# Side-chain swaps in a nanobody against a cysteine rich repeat protein

Target, the cysteine rich repeat protein of Thiohalophilus thiocyanatoxydans: MLYLVLAGLSGPVFAEEQLSREQYVAQSHDDLLAPCRSEAFVSCLETTEAQCIQQVNRLVETCSEALPANLTAENFNDSAVGYAGCVFDGLQAAFDKSTEEIGQCENEAGMR

Starting nanobody, numbered sequentially like the target: QVQLQESGGGLVQPGGSLRLSCAASGRISSSNIASWFRQAPGKEREFVAVAVANTDTTFYADSVQGRFTVSRDDAKNTVYLQMNSLKPEDTAVYYCAIFRYWSSGGNFDYWGQGTQVTVSS

All structures and outcomes here came from computational prediction, and none was tested experimentally.

## Mutant 1

For this binder, glycine in place of Ala53 with isoleucine in place of Thr58 was predicted to hinder binding. Before and after, these CDR2 positions only grazed the target's Gln27 and Glu17, respectively. Elsewhere, the binder's Ser31 and Asn54 lost hydrogen bonds to the target's Asp31 and Gln27, so the cost may have been indirect. The starting design remained the incumbent, the best so far.

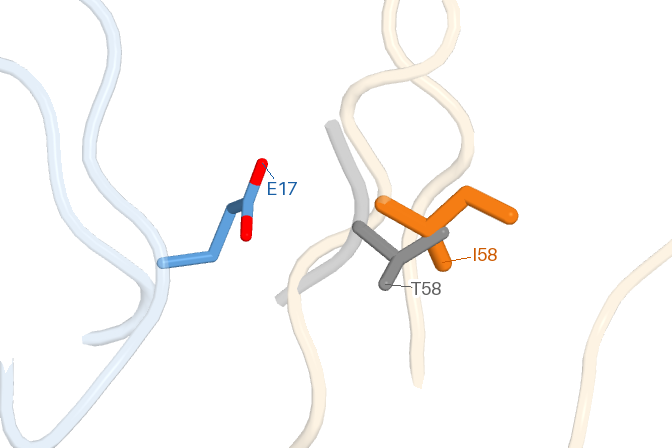
Isoleucine in place of Thr58 beside the target's Glu17, with the old side chain gray, the new one orange and target residues blue. In every panel, a dashed line is a polar contact in that particular model; the discussion ignores those that don't recur across predictions.

## Mutant 2

Once valine in place of Thr57 and lysine in place of Arg100 were introduced, the modelled binder became neither tighter nor weaker. In CDR2, valine kept threonine's contact with the target's Leu19 and added Glu17. In CDR3, lysine lost arginine's salt bridge to the target's Glu106 but only brushed the like-charged Arg112. Gains and losses may have cancelled, and neither swap was kept.

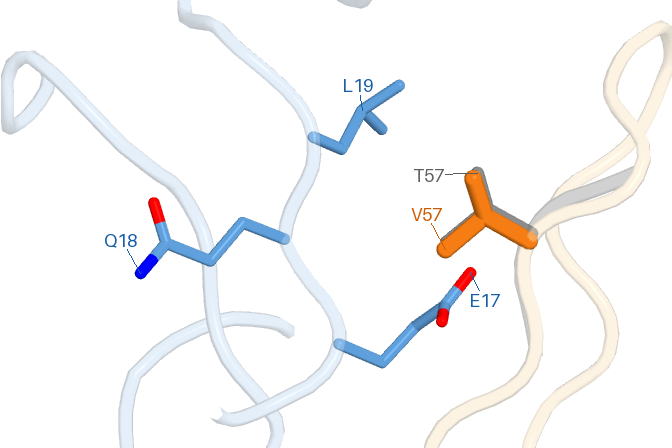
Valine in place of Thr57, with the target's Glu17, Gln18 and Leu19.

## Mutant 3

Alanine in place of Ser35 and methionine in place of Phe108, when placed in the incumbent, shifted predicted binding very unfavorably. No reliable complex emerged, and the pair was dropped. Ser35 in CDR1 had hydrogen-bonded to the target's Asn77, while Phe108 in CDR3 had rested on Asn77 and Val81. Losing a hydroxyl and a flat ring together plausibly undermined the grip on that helix.

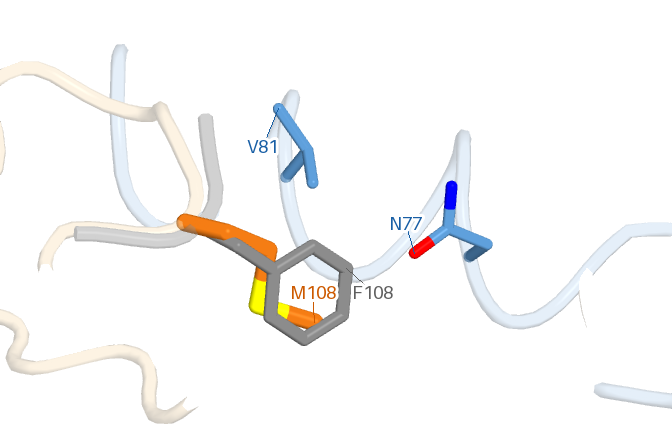
Methionine in place of Phe108, with the target's Asn77 and Val81.

## Mutant 4

The modelled complex suggested that lysine in place of Asn32 with tryptophan in place of Tyr101 did not appreciably change binding. Tryptophan gave up tyrosine's hydrogen bond to the target's Tyr24 but packed against it, retained Ser28, Leu32, Tyr83 and Ala84, and added Asp31. Lysine also reached the target's Asp31, which the binder's Ser31 released. A larger ring apparently fitted without net benefit, so the incumbent stood.

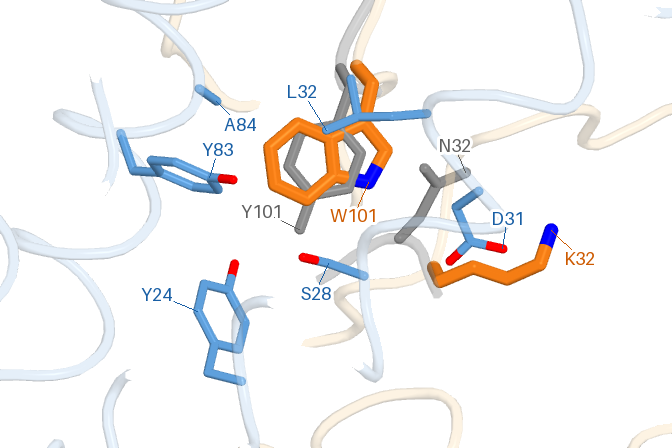
Tryptophan in place of Tyr101 and lysine in place of Asn32, with the target's Tyr24, Ser28, Asp31, Leu32, Tyr83 and Ala84.

## Mutant 5

Glycine in place of Ala53 with tyrosine in place of Asp109 came out stronger than the incumbent in the prediction. Aspartate had made no stable contact from CDR3, whereas tyrosine hydrogen-bonded to the target's Asn77 and lay against Val81. The binder's Ser35 lost its own bond to that asparagine, and its Gln1 gained a backbone bond to the target's Arg112.

Glycine still only grazed the target's Gln27. Tyrosine, offering both a polar tip and a nonpolar face, seemed the likelier contributor, though it was never tested alone. This mutant became the incumbent.

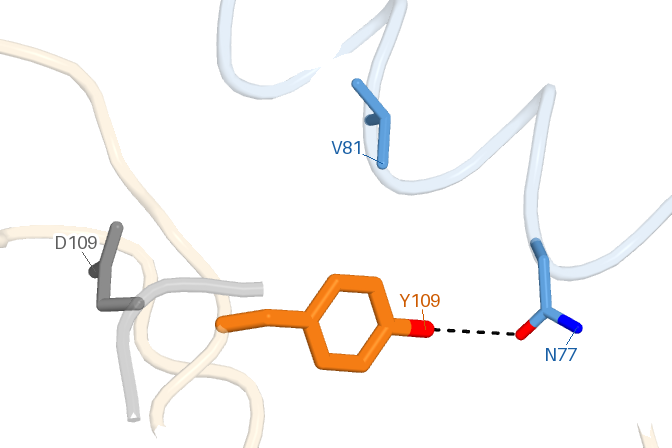
Tyrosine in place of Asp109, with the target's Asn77 and Val81 and the old binder laid onto the new pose.

## Mutant 6

With aspartate in place of Asn54 and glycine in place of Thr57, predicted affinity was severely compromised. Asparagine had hydrogen-bonded to the backbone of the target's Gln27, and threonine had packed against Leu19. Neither replacement held a steady contact. Aspartate may have been unwelcome near this acidic target, and glycine may have loosened CDR2. Both were discarded.

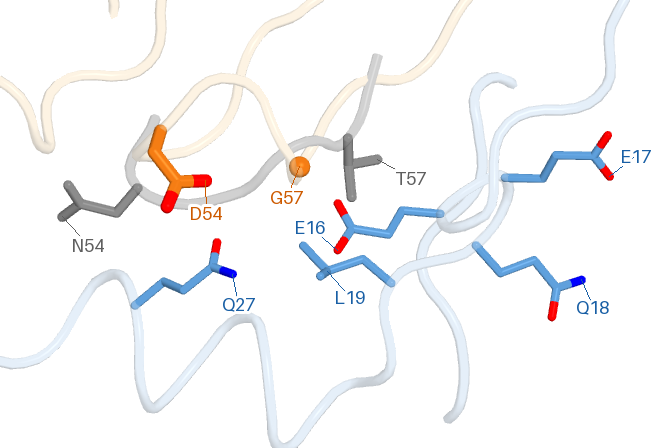
Glycine in place of Thr57 and aspartate in place of Asn54, with the target's Glu16, Glu17, Gln18, Leu19 and Gln27.

## Mutant 7

Alanine in place of Val52 with phenylalanine in place of Arg100 was predicted to hinder binding greatly. Valine had touched the target's Leu19, Gln27 and Phe76, but alanine reached only Phe76. Phenylalanine found no steady partner where arginine had brushed the target's Met111. The pose shifted, and the binder's Ile33 left the target's Phe76, suggesting that the smaller side chain underfilled a hydrophobic cluster. The incumbent stayed.

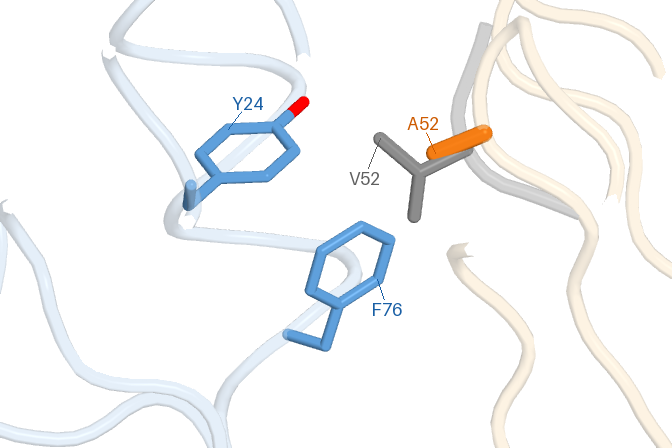
Alanine in place of Val52, with the target's Tyr24 and Phe76 and the old binder laid onto the new pose.

## Mutant 8

Once histidine in place of Gly53 and threonine in place of Phe59 were introduced, the nanobody was predicted to be a far weaker binder. No dependable pose was found, and neither swap survived. Phe59 in CDR2 had spanned the target's Glu17, Gln18, Leu71, Thr72, Ala73 and Phe76, a surface that threonine was probably too small to cover. Histidine might also have crowded the loop.

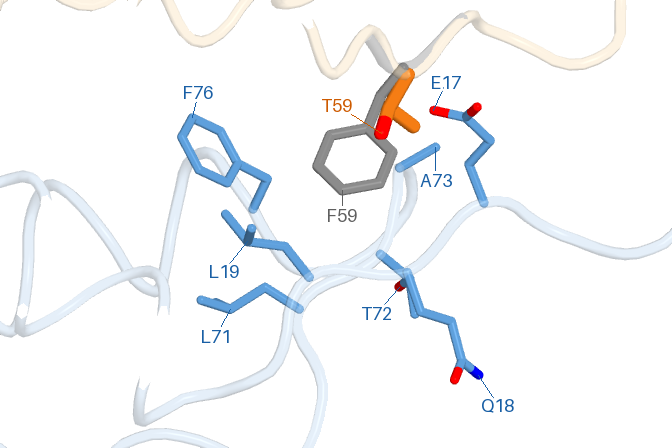
Threonine in place of Phe59, laid onto the earlier pose, with the target's Glu17 to Leu19, Leu71 to Ala73 and Phe76.

## Mutant 9

Proline in place of Gly53 and lysine in place of Asn54, when placed in the incumbent, left predicted binding about where it was. Proline skimmed the target's Gln27 as glycine had, and lysine packed against it without asparagine's hydrogen bond. That bond thus looked dispensable, hinting that mutant 6 had suffered from its negative charge or its glycine. The incumbent was retained.

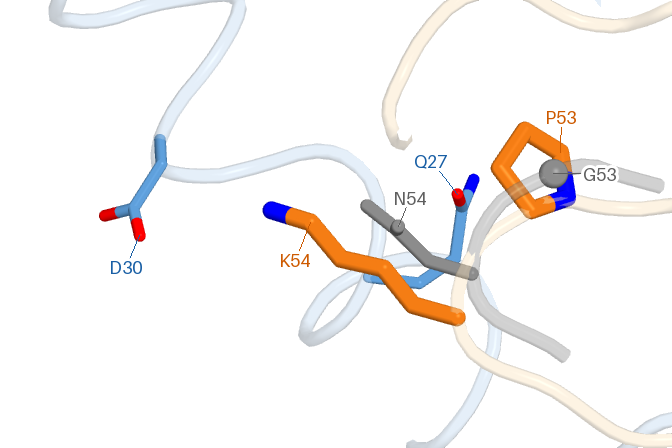
Lysine in place of Asn54 and proline in place of Gly53, with the target's Gln27 and Asp30.

## Mutant 10

The modelled complex suggested that proline in place of Ile33 with alanine in place of Ser104 tightened binding. In CDR1, proline preserved the contact with the target's Phe76. In CDR3, alanine surrendered serine's hydrogen bonds to the target's Glu106 and Arg112. Meanwhile, the binder's Val52 gained a backbone hydrogen bond to the target's Gln27, and its Phe108 settled against Val81.

The swapped residues' own contacts did not explain the gain, although proline may have stiffened its loop in a useful shape. Both swaps entered the new incumbent.

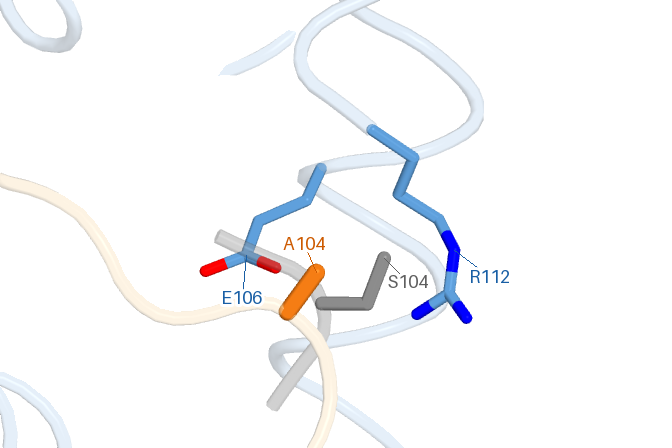
Alanine in place of Ser104, with the target's Glu106 and Arg112.

## Mutant 11

Against the incumbent, arginine in place of Phe59 with serine in place of Phe108 was computed to be far weaker. It yielded no trustworthy pose and was rejected. One ring had covered the target's surface around Leu71 and Phe76, and the other had lain on Val81, Ala84 and Gly85. Polar side chains probably replaced that packing poorly. Together with mutants 3 and 8, this suggested that both rings mattered, though neither was changed alone.

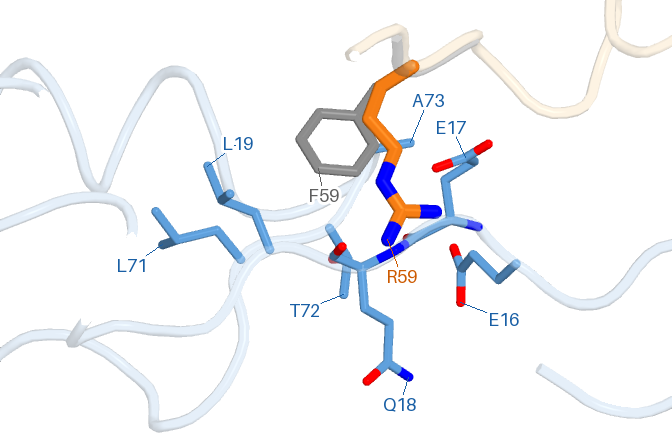
Arginine in place of Phe59, laid onto the earlier pose, with the target's Glu16 to Leu19 and Leu71 to Ala73.

## Mutant 12

With methionine in place of Val52 and asparagine in place of Thr58, predicted affinity was compromised. Methionine kept valine's contacts with the target's Leu19, Phe76 and Gln27 and added Tyr24, while position 58 still only brushed Glu17. These contacts did not account for the decline. Position 52 may have preferred a compact side chain, or Thr58, also replaced in mutant 1, may have supported CDR2. The incumbent held.

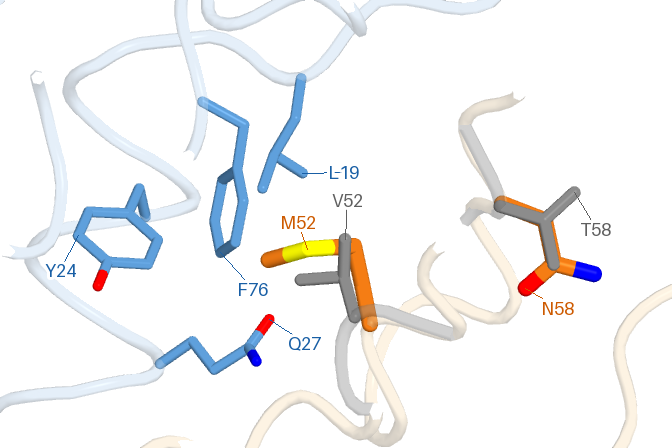
Methionine in place of Val52 and asparagine in place of Thr58, with the target's Leu19, Tyr24, Gln27 and Phe76.

## Mutant 13

For this binder, histidine in place of Val52 with lysine in place of Tyr101 was predicted to hinder binding severely. The complex could not be placed with confidence, and the pair was set aside. Valine had nestled against the target's Leu19 and Phe76, and tyrosine against Ser28 and Asp31. A bulky polar ring at the first site, or a flexible charged chain at the second, could have spoiled the fit.

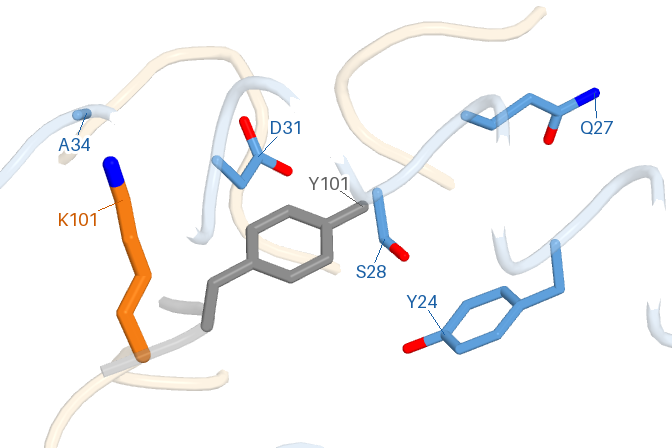
Lysine in place of Tyr101, with the target's Tyr24, Gln27, Ser28, Asp31 and Ala34.

## Mutant 14

Once arginine in place of Ser103 and methionine in place of Tyr110 were introduced, the modelled binder was neither tighter nor weaker. Serine had skimmed the target's Phe88 and Glu106, whereas arginine sat near the like-charged Arg112. Methionine lost tyrosine's faint touch on the target's Met111 and Arg112. Both CDR3 positions appeared peripheral, and the incumbent was unchanged.

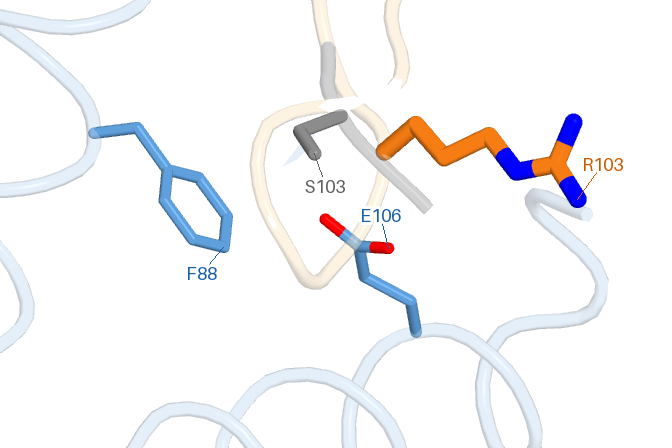
Arginine in place of Ser103, with the target's Phe88 and Glu106.

## Mutant 15

Tryptophan in place of Phe99 and isoleucine in place of Tyr110, when placed in the incumbent, shifted predicted binding unfavorably. Tryptophan covered the same target residues as phenylalanine, Ala80, Val81 and Ala84, while isoleucine made no lasting contact. The binder's Phe108 lost the target's Val81, so the larger ring may have crowded its neighbor, though isoleucine could have shared the blame. Neither was adopted.

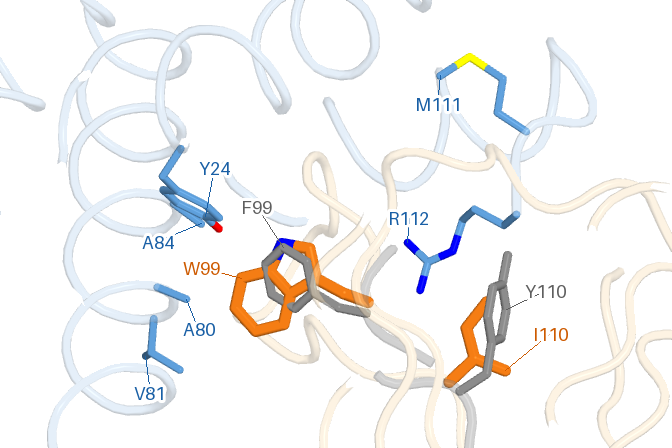
Tryptophan in place of Phe99 and isoleucine in place of Tyr110, with the target's Tyr24, Ala80, Val81, Ala84, Met111 and Arg112.

## Mutant 16

The modelled complex suggested that serine in place of Thr55 with phenylalanine in place of Tyr101 left binding essentially unchanged. Serine hydrogen-bonded to the target's Gln27, which threonine had only grazed. Phenylalanine kept the target's Ser28 and traded Asp31 for Leu32, Tyr83 and Ala84. As in mutant 4, the ring seemed to matter more than the hydroxyl. The incumbent remained.

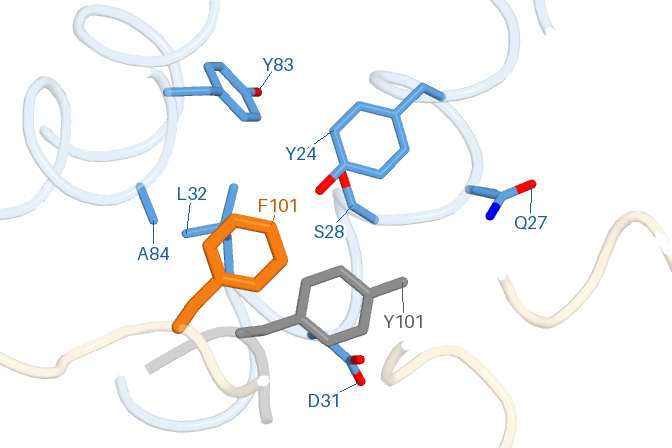
Phenylalanine in place of Tyr101, with the target's Tyr24, Gln27, Ser28, Asp31, Leu32, Tyr83 and Ala84.

## Mutant 17

Arginine in place of Ser31 with arginine in place of Asn54 was predicted to be about equivalent to the incumbent. Arg31 turned serine's hydrogen bond with the target's Asp31 into a salt bridge, while Arg54 lost asparagine's light touch on Gln27. An exposed salt bridge often barely repays the water it displaces, which may explain the tie. Neither swap was carried forward.

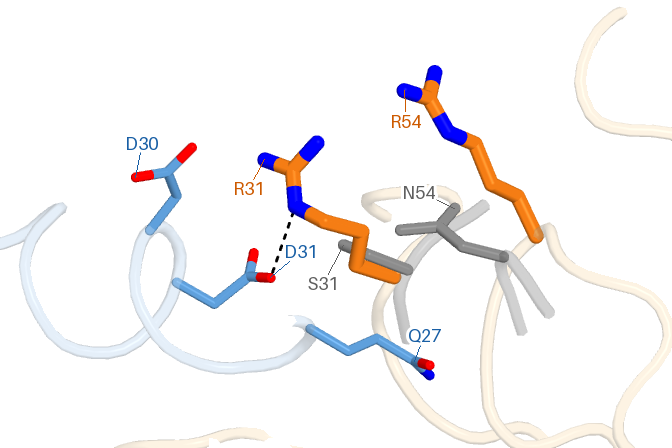
Arginines in place of Ser31 and Asn54, with the target's Gln27, Asp30 and Asp31.

## What the predictions favored

The best design was mutant 10, carrying Pro33, Gly53, Ala104 and Tyr109. It had a confidently modelled interface and far better predicted binding than the start.

Final sequence: QVQLQESGGGLVQPGGSLRLSCAASGRISSSNPASWFRQAPGKEREFVAVAVGNTDTTFYADSVQGRFTVSRDDAKNTVYLQMNSLKPEDTAVYYCAIFRYWSAGGNFYYWGQGTQVTVSS

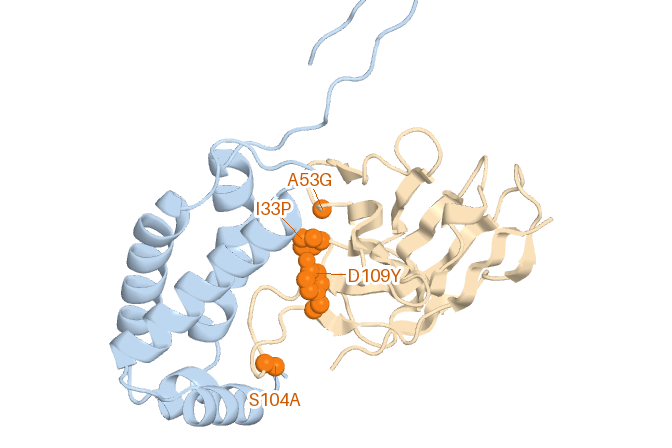
The final complex, with the target pale blue, the binder pale orange and side chains that differ from the start as orange spheres.

The predictions favored nonpolar cover around the target's Phe76, supplied by the binder's Pro33, Val50, a compact Val52 and the broad ring of Phe59. Along the target's helix from Ala80 to Gly85, they favored phenylalanines at binder positions 99 and 108, with Tyr109 hydrogen-bonding to the target's Asn77. Binder position 101 accepted any of three aromatic rings against the target's Ser28. The binder's Trp102, never varied, covered the target's Pro35, Phe88 and Met111.

Because swaps came in pairs, the warnings applied to combinations. The predictions disfavored those that removed the binder's aromatic rings at 59, 101 or 108, enlarged Phe99, resized Val52, replaced Thr58, or brought aspartate and glycine to positions 54 and 57. Added positive charge at the rim was tolerated but unrewarded. What this target appeared to want most was well-fitted rings and compact nonpolar side chains, with a few hydrogen bonds alongside.